Side-chain changes in an antibody Fv modelled against a Clostridium botulinum glutaredoxin domain-containing protein

The starting design is an antibody Fv that sits across a helix and the following loop of its target, a glutaredoxin domain-containing protein from Clostridium botulinum. The light chain mainly covers the helix, and the heavy chain the loop. All structures and binding outcomes here are computational predictions, and none has been measured.

Target sequence: MIKVIGKENCPKCYITKKRLTDNEINFQYIDFEKDLNEKEQNEYISIARKQGQMALPLLFKNNTLVKTEDIL

Starting design: VH: QVQLQQSGAELAKPGASVNLSCKASGYTFTSQGMHWVKQRPGQGLEWIGYINPKTGDTSYNQQFKDKATLTADKSSSTAYMQLSRLTYEDSSVYYCARAYQEEDDDIFYMDVWGTGTTVTVSS VL: DVLMTQIPLSLPVSLGDQASISCRSSQNLQFSNGDNLLEWYLQKPGQSPKLLIYKATNRFSGVPDRFSGSGSGTDFTLKISRVEAEDLGVYYCFQDYYFTGTFGSGTKLEIK

Predicted starting complex, target first:
């Protein structure tokens, strides 16, 4: 299962979705601001920060934070 | 001893670009993030953005996303900020600051700051 | 975007006074493990900023115990129990919780 956590007005999020779609990779897209409550937001922030990541999008493969290149 | 050595003062004309550097020493450069901060004369601190030097991933204050470009060179342990299409309002002191994170912690804090680089935009 | 509001903007004191500085966030800064992701920085005249407090209450190494931080969620306070001359300067709260950083507007601690 591939998940992408992004937001609106995020060019890198758009590019990431387009790259996955163009490569025919199935993924769930979740909007950080619109689709997550505060508790869920906090959990994703914790995962990202422990990996030194302060930027969206976040990509997960089987609940493990990965980079786009690791999927393609 | 952890130190961040910033490049020297810049004098530039409107419309030009400048590249500011922040050389890290005394720690593993790729182990910690880097913030960049702007301060206009007599004004407060403005957060510009952050870079993860291990991955190259960046986050920007929306107001600076078309002004500042953050990069990092692992081989020289140096973070860079390019400021483009300079205006008089870009005249400021610019700081780099290490975003220190203890292993397995979710907290970053700016424990070491550079001494700042003054950019003056004048015709 | 997270807004950080500091009060007061200017705080005139006499040496030896208590001082109290307020910081309010437009969004909750309390993390799921209970940590409050709020920092305090001091910039003395002519110097780079220096870290005073992290996690809202933790003094950074070398910071005197007359500095104390408190608060949770959206409302935070920095207190100085006995102001010394070396404490003068501008105090900033800061958050970087929501993938962006925000400084408060600053509070200038100065002599009456």

Binder residues carry H: or L: for the heavy or light chain, and target residues have no prefix. Numbering is sequential along each chain and follows no antibody scheme. The light chain lies against Asn42, Ile45 and Ser46, and both chains meet Arg49 and Met54. Each trial alters the best design so far, the incumbent, and is compared with it.

Trial 1 makes the change H:Thr55Asp in CDR-H2, where the threonine rests against Lys67. The design ranks about level with the incumbent, which is retained. The aspartate forms a salt bridge with Lys67, but H:Tyr50 and H:Asn52 lose their hydrogen bonds to the Gly52 backbone, so gain and loss may cancel.

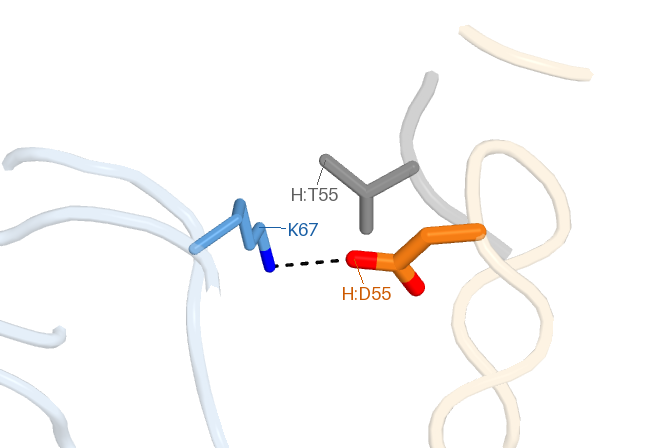
H:Thr55Asp beside Lys67, with the old side chain gray, the new one orange and target residues blue. Each close-up shows one of several predicted models, with close polar atoms joined by dashes; some don't hold up in repeat predictions, and the text doesn't count them.

Trial 2, H:Tyr50Ser, replaces a CDR-H2 tyrosine that hydrogen-bonds to the Gly52 backbone and lies against Met54. It ranks lower. Serine only grazes Met54, and H:His35 and L:Asp96 lose contact with that methionine, suggesting that the ring helps enclose it.

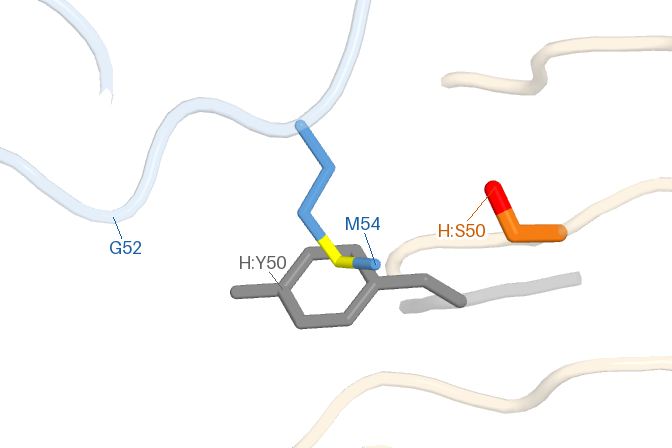
H:Tyr50Ser with Gly52 and Met54.

In trial 3, L:Phe99Tyr adds a hydroxyl to a CDR-L3 ring nestled among Phe32, Ile45, Ala48, Met54, Ala55 and Leu56. The change is computed to be strongly unfavorable. No reliable bound arrangement emerges, plausibly because this nonpolar pocket offers a hydroxyl neither room nor a partner.

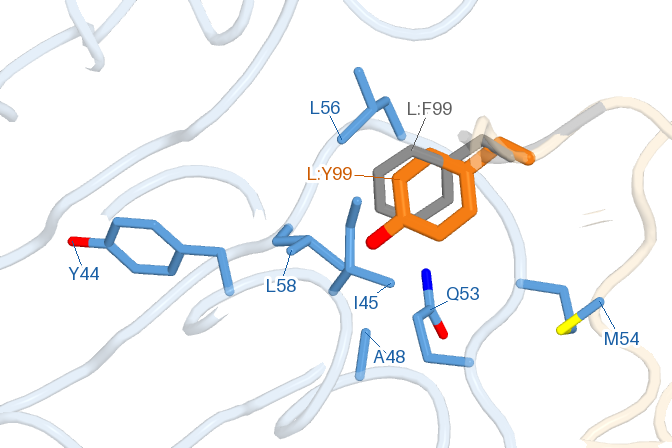
L:Phe99Tyr among residues including Ile45, Ala48, Met54 and Leu56.

Trial 4 returns to the tyrosine contacting Gly52 and Met54, with H:Tyr50Arg. This ranks below the incumbent. Arginine touches Met54 and hydrogen-bonds to its backbone, but the bond to Gly52 goes, as do the Met54 contacts of H:His35 and L:Asp96. A flexible, charged chain seems a poor substitute for the ring.

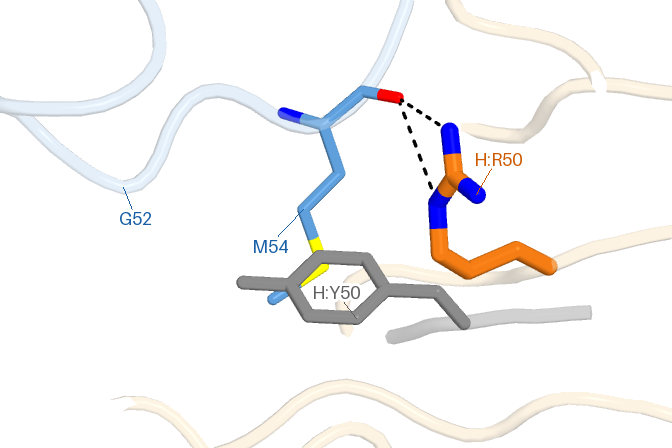
H:Tyr50Arg with Gly52 and Met54.

Trial 5 tests L:Asp96Ser in CDR-L3. The aspartate forms a salt bridge with Arg49, hydrogen-bonds to it through its own backbone and touches Met54. The variant ranks lower. It cannot be placed on the target with confidence, and loss of the charge opposite Arg49 is a likely cause.

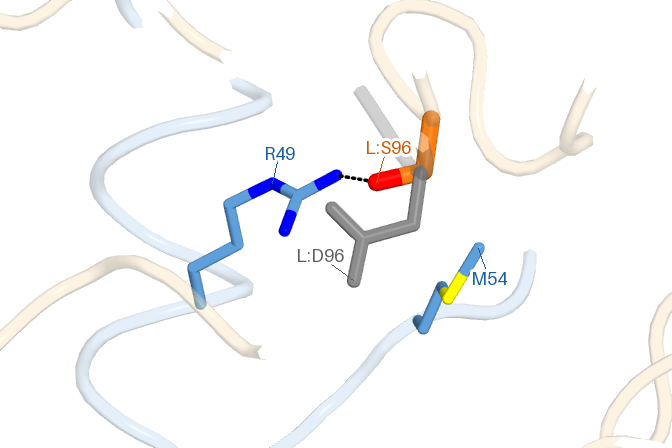
L:Asp96Ser with Arg49 and Met54.

Trial 6, H:Tyr50Ile, puts a branched hydrocarbon in place of the ring that meets Gly52 and Met54. It is computed to be unfavorable. Isoleucine still reaches Met54 but cannot hydrogen-bond to Gly52, and H:His35 and L:Asp96 again lose the methionine. Hydrophobic contact alone appears insufficient here.

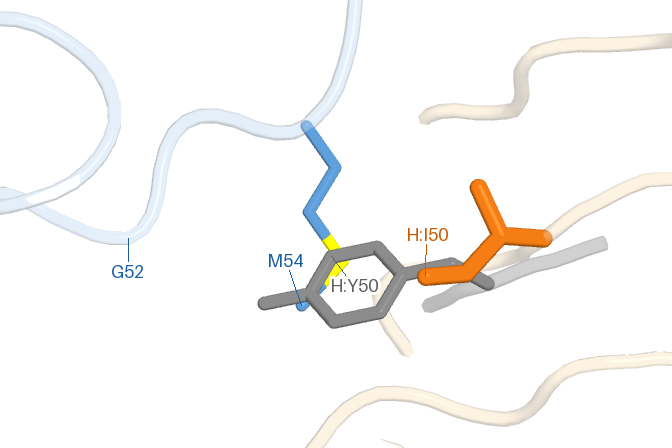
H:Tyr50Ile with Gly52 and Met54.

In trial 7, H:Phe108Pro alters a CDR-H3 residue lying across Arg49, Gly52 and Met54. The ranking is essentially unchanged, and the incumbent stays. Proline keeps only the Met54 contact, and H:Tyr50 and H:Asn52 lose their bonds to Gly52. The remaining packing, with new contacts such as L:Phe31 against Arg49, may compensate.

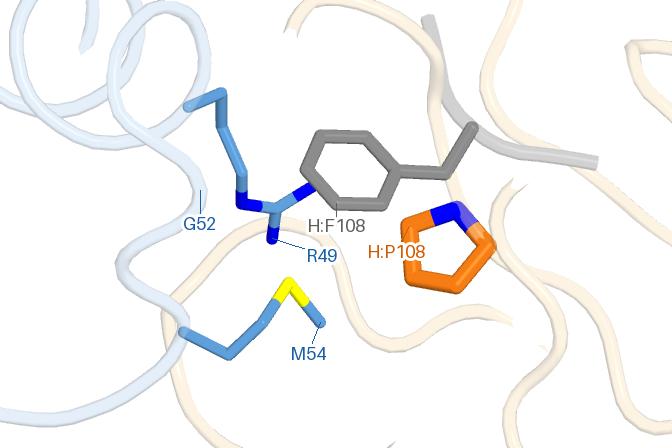
H:Phe108Pro with Arg49, Gly52 and Met54.

Trial 8, H:Asp104Gly, removes a CDR-H3 side chain that only brushes Lys50. The change is computed to be neutral and is not kept. Glycine makes no lasting target contact, and there was probably little to lose.

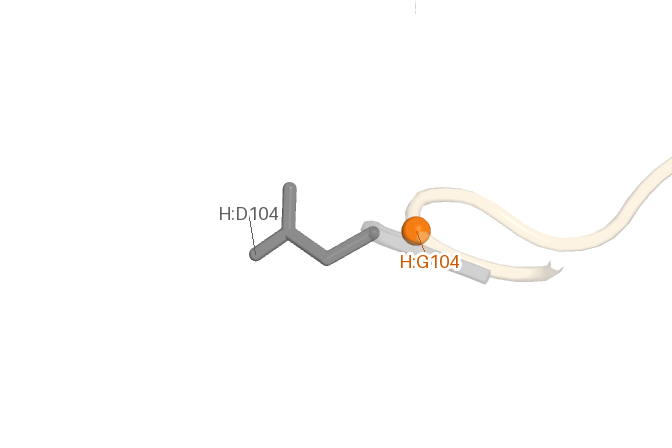
H:Asp104Gly, with no target residue near enough to draw.

Trial 9 introduces H:His35Leu in CDR-H1, where the histidine touches Met54. The design ranks far lower and yields no dependable model of the complex. That contact alone does not explain the drop, since it vanished harmlessly in trial 7. The histidine may instead support the surrounding loops.

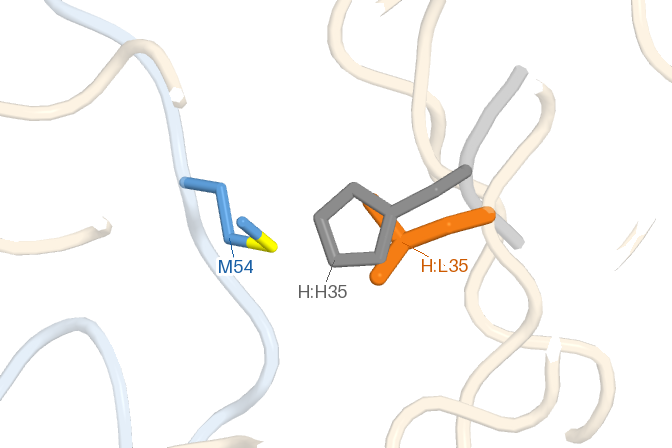
H:His35Leu beside Met54.

Trial 10, L:Tyr98Arg, replaces a CDR-L3 ring resting on Ile45. It ranks higher and becomes the incumbent. Arginine keeps the Ile45 contact and adds a hydrogen bond to Gln41, so a long side chain with a polar tip seems to suit this helix face. The heavy chain may also contribute: H:Tyr50 settles against Gly52, H:Asn52 bonds to the Gln51 backbone and H:Ser59 meets Met54, although H:His35 loses it.

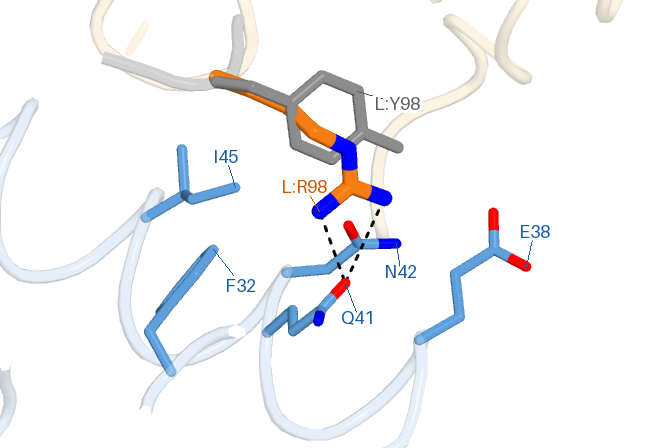
L:Tyr98Arg with Phe32, Glu38, Gln41, Asn42 and Ile45.

With L:Arg98 in place, trial 11 makes H:Phe108Gly, removing the ring that spans Arg49, Gly52 and Met54. This is computed to be highly unfavorable. Glycine has no stable contact with the target, and the recent gains at H:Tyr50 and H:Asn52 disappear. Unlike proline, it leaves nothing against Met54, and it may also loosen the loop.

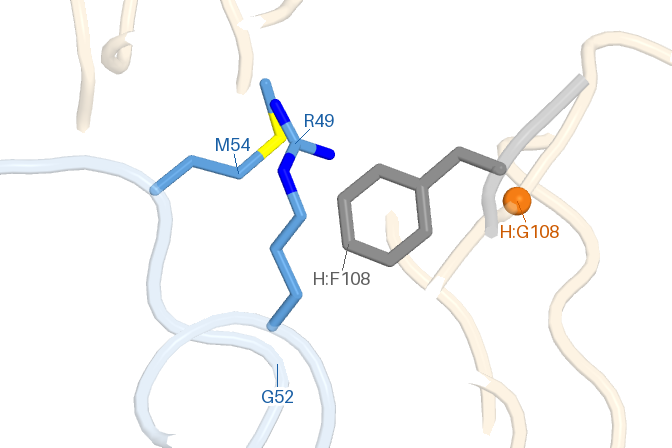
H:Phe108Gly with Arg49, Gly52 and Met54.

Trial 12, H:Asp104Glu, lengthens the acidic side chain that skims Lys50. It ranks alongside the incumbent and is not adopted. Glutamate makes equally marginal contact, consistent with a position at the edge of the interface.

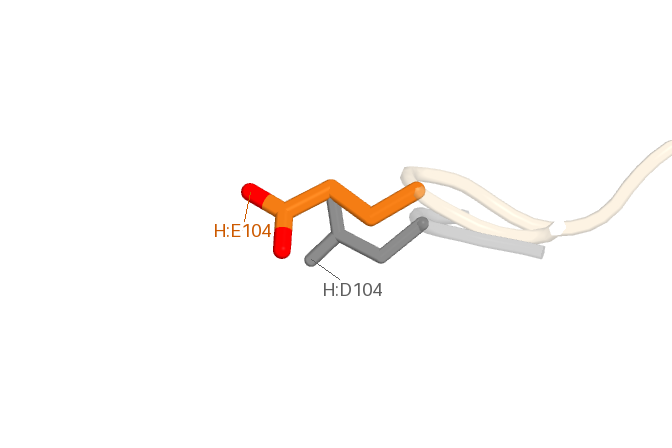
H:Asp104Glu, with no target residue near enough to draw.

In trial 13, L:Asp96Tyr replaces the aspartate that pairs with Arg49 and touches Met54. The result ranks lower. Tyrosine preserves the backbone bond to Arg49 and the Met54 contact, and adds a bond to the Met54 backbone. However, the salt bridge is gone, H:Tyr50 loses Gly52, and H:Lys54 approaches the like-charged Lys67. Together with the serine result, this points to a need for negative charge.

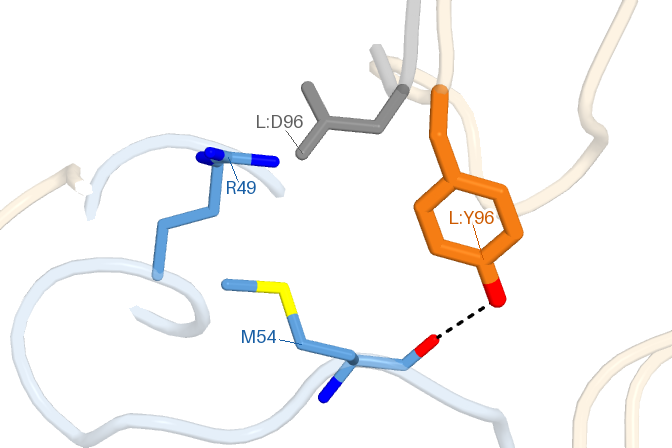
L:Asp96Tyr with Arg49 and Met54.

Trial 14 makes L:Phe31Tyr in CDR-L1, where the ring lies along Asn42, Ile45 and Ser46. The change is computed to be unfavorable. Tyrosine hydrogen-bonds to the Ser46 side chain and the backbones of Ile45 and Ser46, but no longer touches Asn42, while H:Tyr50 loses its packing against Gly52. The new bonds may not repay the cost of stripping water from the hydroxyl.

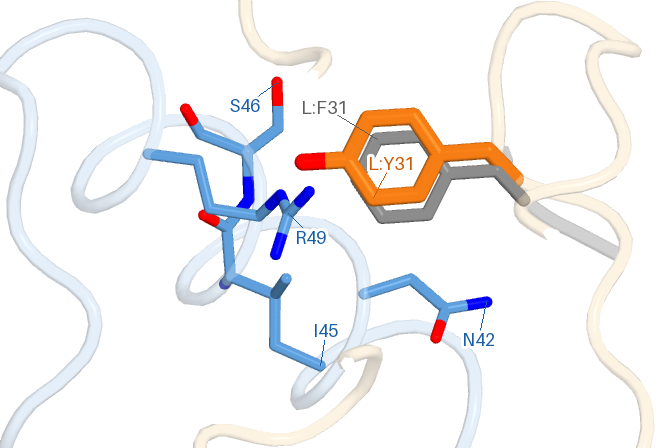
L:Phe31Tyr with Asn42, Ile45, Ser46 and Arg49.

Trial 15, H:Phe108Trp, enlarges the ring over Arg49, Gly52 and Met54. It is computed to be favorable and joins L:Arg98 in a new incumbent. Tryptophan touches the same residues, while framework residue H:Trp47 now meets Met54 and L:Leu37 meets Arg49. The broader ring probably fills this space more completely.

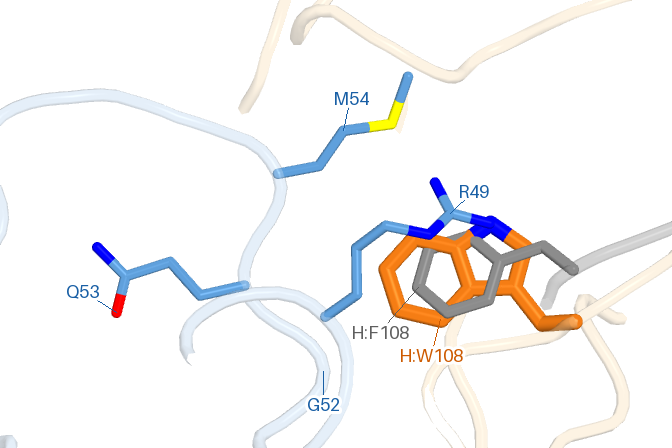
H:Phe108Trp with Arg49, Gly52, Gln53 and Met54.

Trial 16 tests H:Asp106Pro in CDR-H3. The aspartate touches Ser46 and Lys50, hydrogen-bonds to Ser46, and bonds to Arg49 through its own backbone. The ranking hardly moves, so the incumbent stands. Proline gives up Ser46 but keeps the Lys50 contact and the backbone bond, while L:Phe31 picks up Ser46 and L:Arg98 bonds to Asn42. The backbone may matter more here than the side chain.

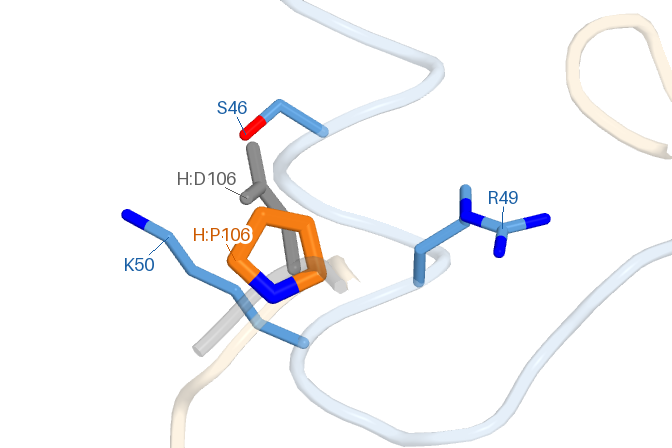
H:Asp106Pro with Ser46, Arg49 and Lys50.

The best design overall carries L:Tyr98Arg and H:Phe108Trp. It ranks far higher than the starting design, and its interface is predicted with confidence.

Final design: VH: QVQLQQSGAELAKPGASVNLSCKASGYTFTSQGMHWVKQRPGQGLEWIGYINPKTGDTSYNQQFKDKATLTADKSSSTAYMQLSRLTYEDSSVYYCARAYQEEDDDIWYMDVWGTGTTVTVSS VL: DVLMTQIPLSLPVSLGDQASISCRSSQNLQFSNGDNLLEWYLQKPGQSPKLLIYKATNRFSGVPDRFSGSGSGTDFTLKISRVEAEDLGVYYCFQDYRFTGTFGSGTKLEIK

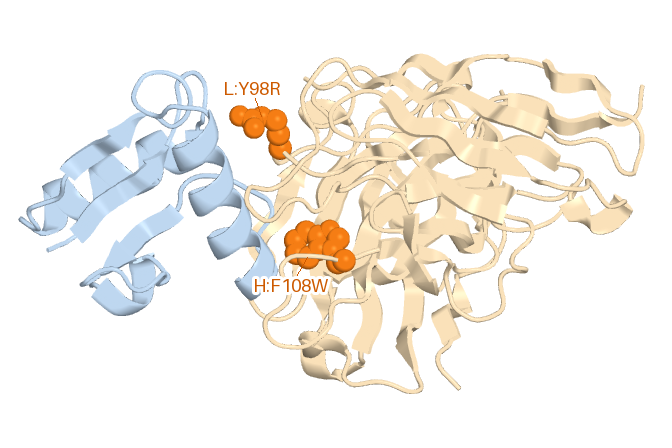
The final complex, with the target pale blue, the binder pale orange and the side chains from L:Tyr98Arg and H:Phe108Trp as orange spheres.

The predictions favor a binder that surrounds Met54, pairs a charge with Arg49 and covers Ile45. That means tyrosine at H:50, a large aromatic at H:108 (tryptophan is the best tried), aspartate at L:96, and phenylalanines at L:99 in the nonpolar pocket and L:31 along the helix. They also favor arginine at L:98, reaching Gln41, and keeping histidine at H:35. Positions H:55, H:104 and H:106 tolerate the changes tried without predicted gain. The changes to avoid are adding a hydroxyl to either phenylalanine, removing the charge at L:96, replacing the ring at H:50, and placing leucine at H:35 or glycine at H:108. An added hydrogen bond or salt bridge does not by itself improve predicted binding when existing contacts are lost in exchange.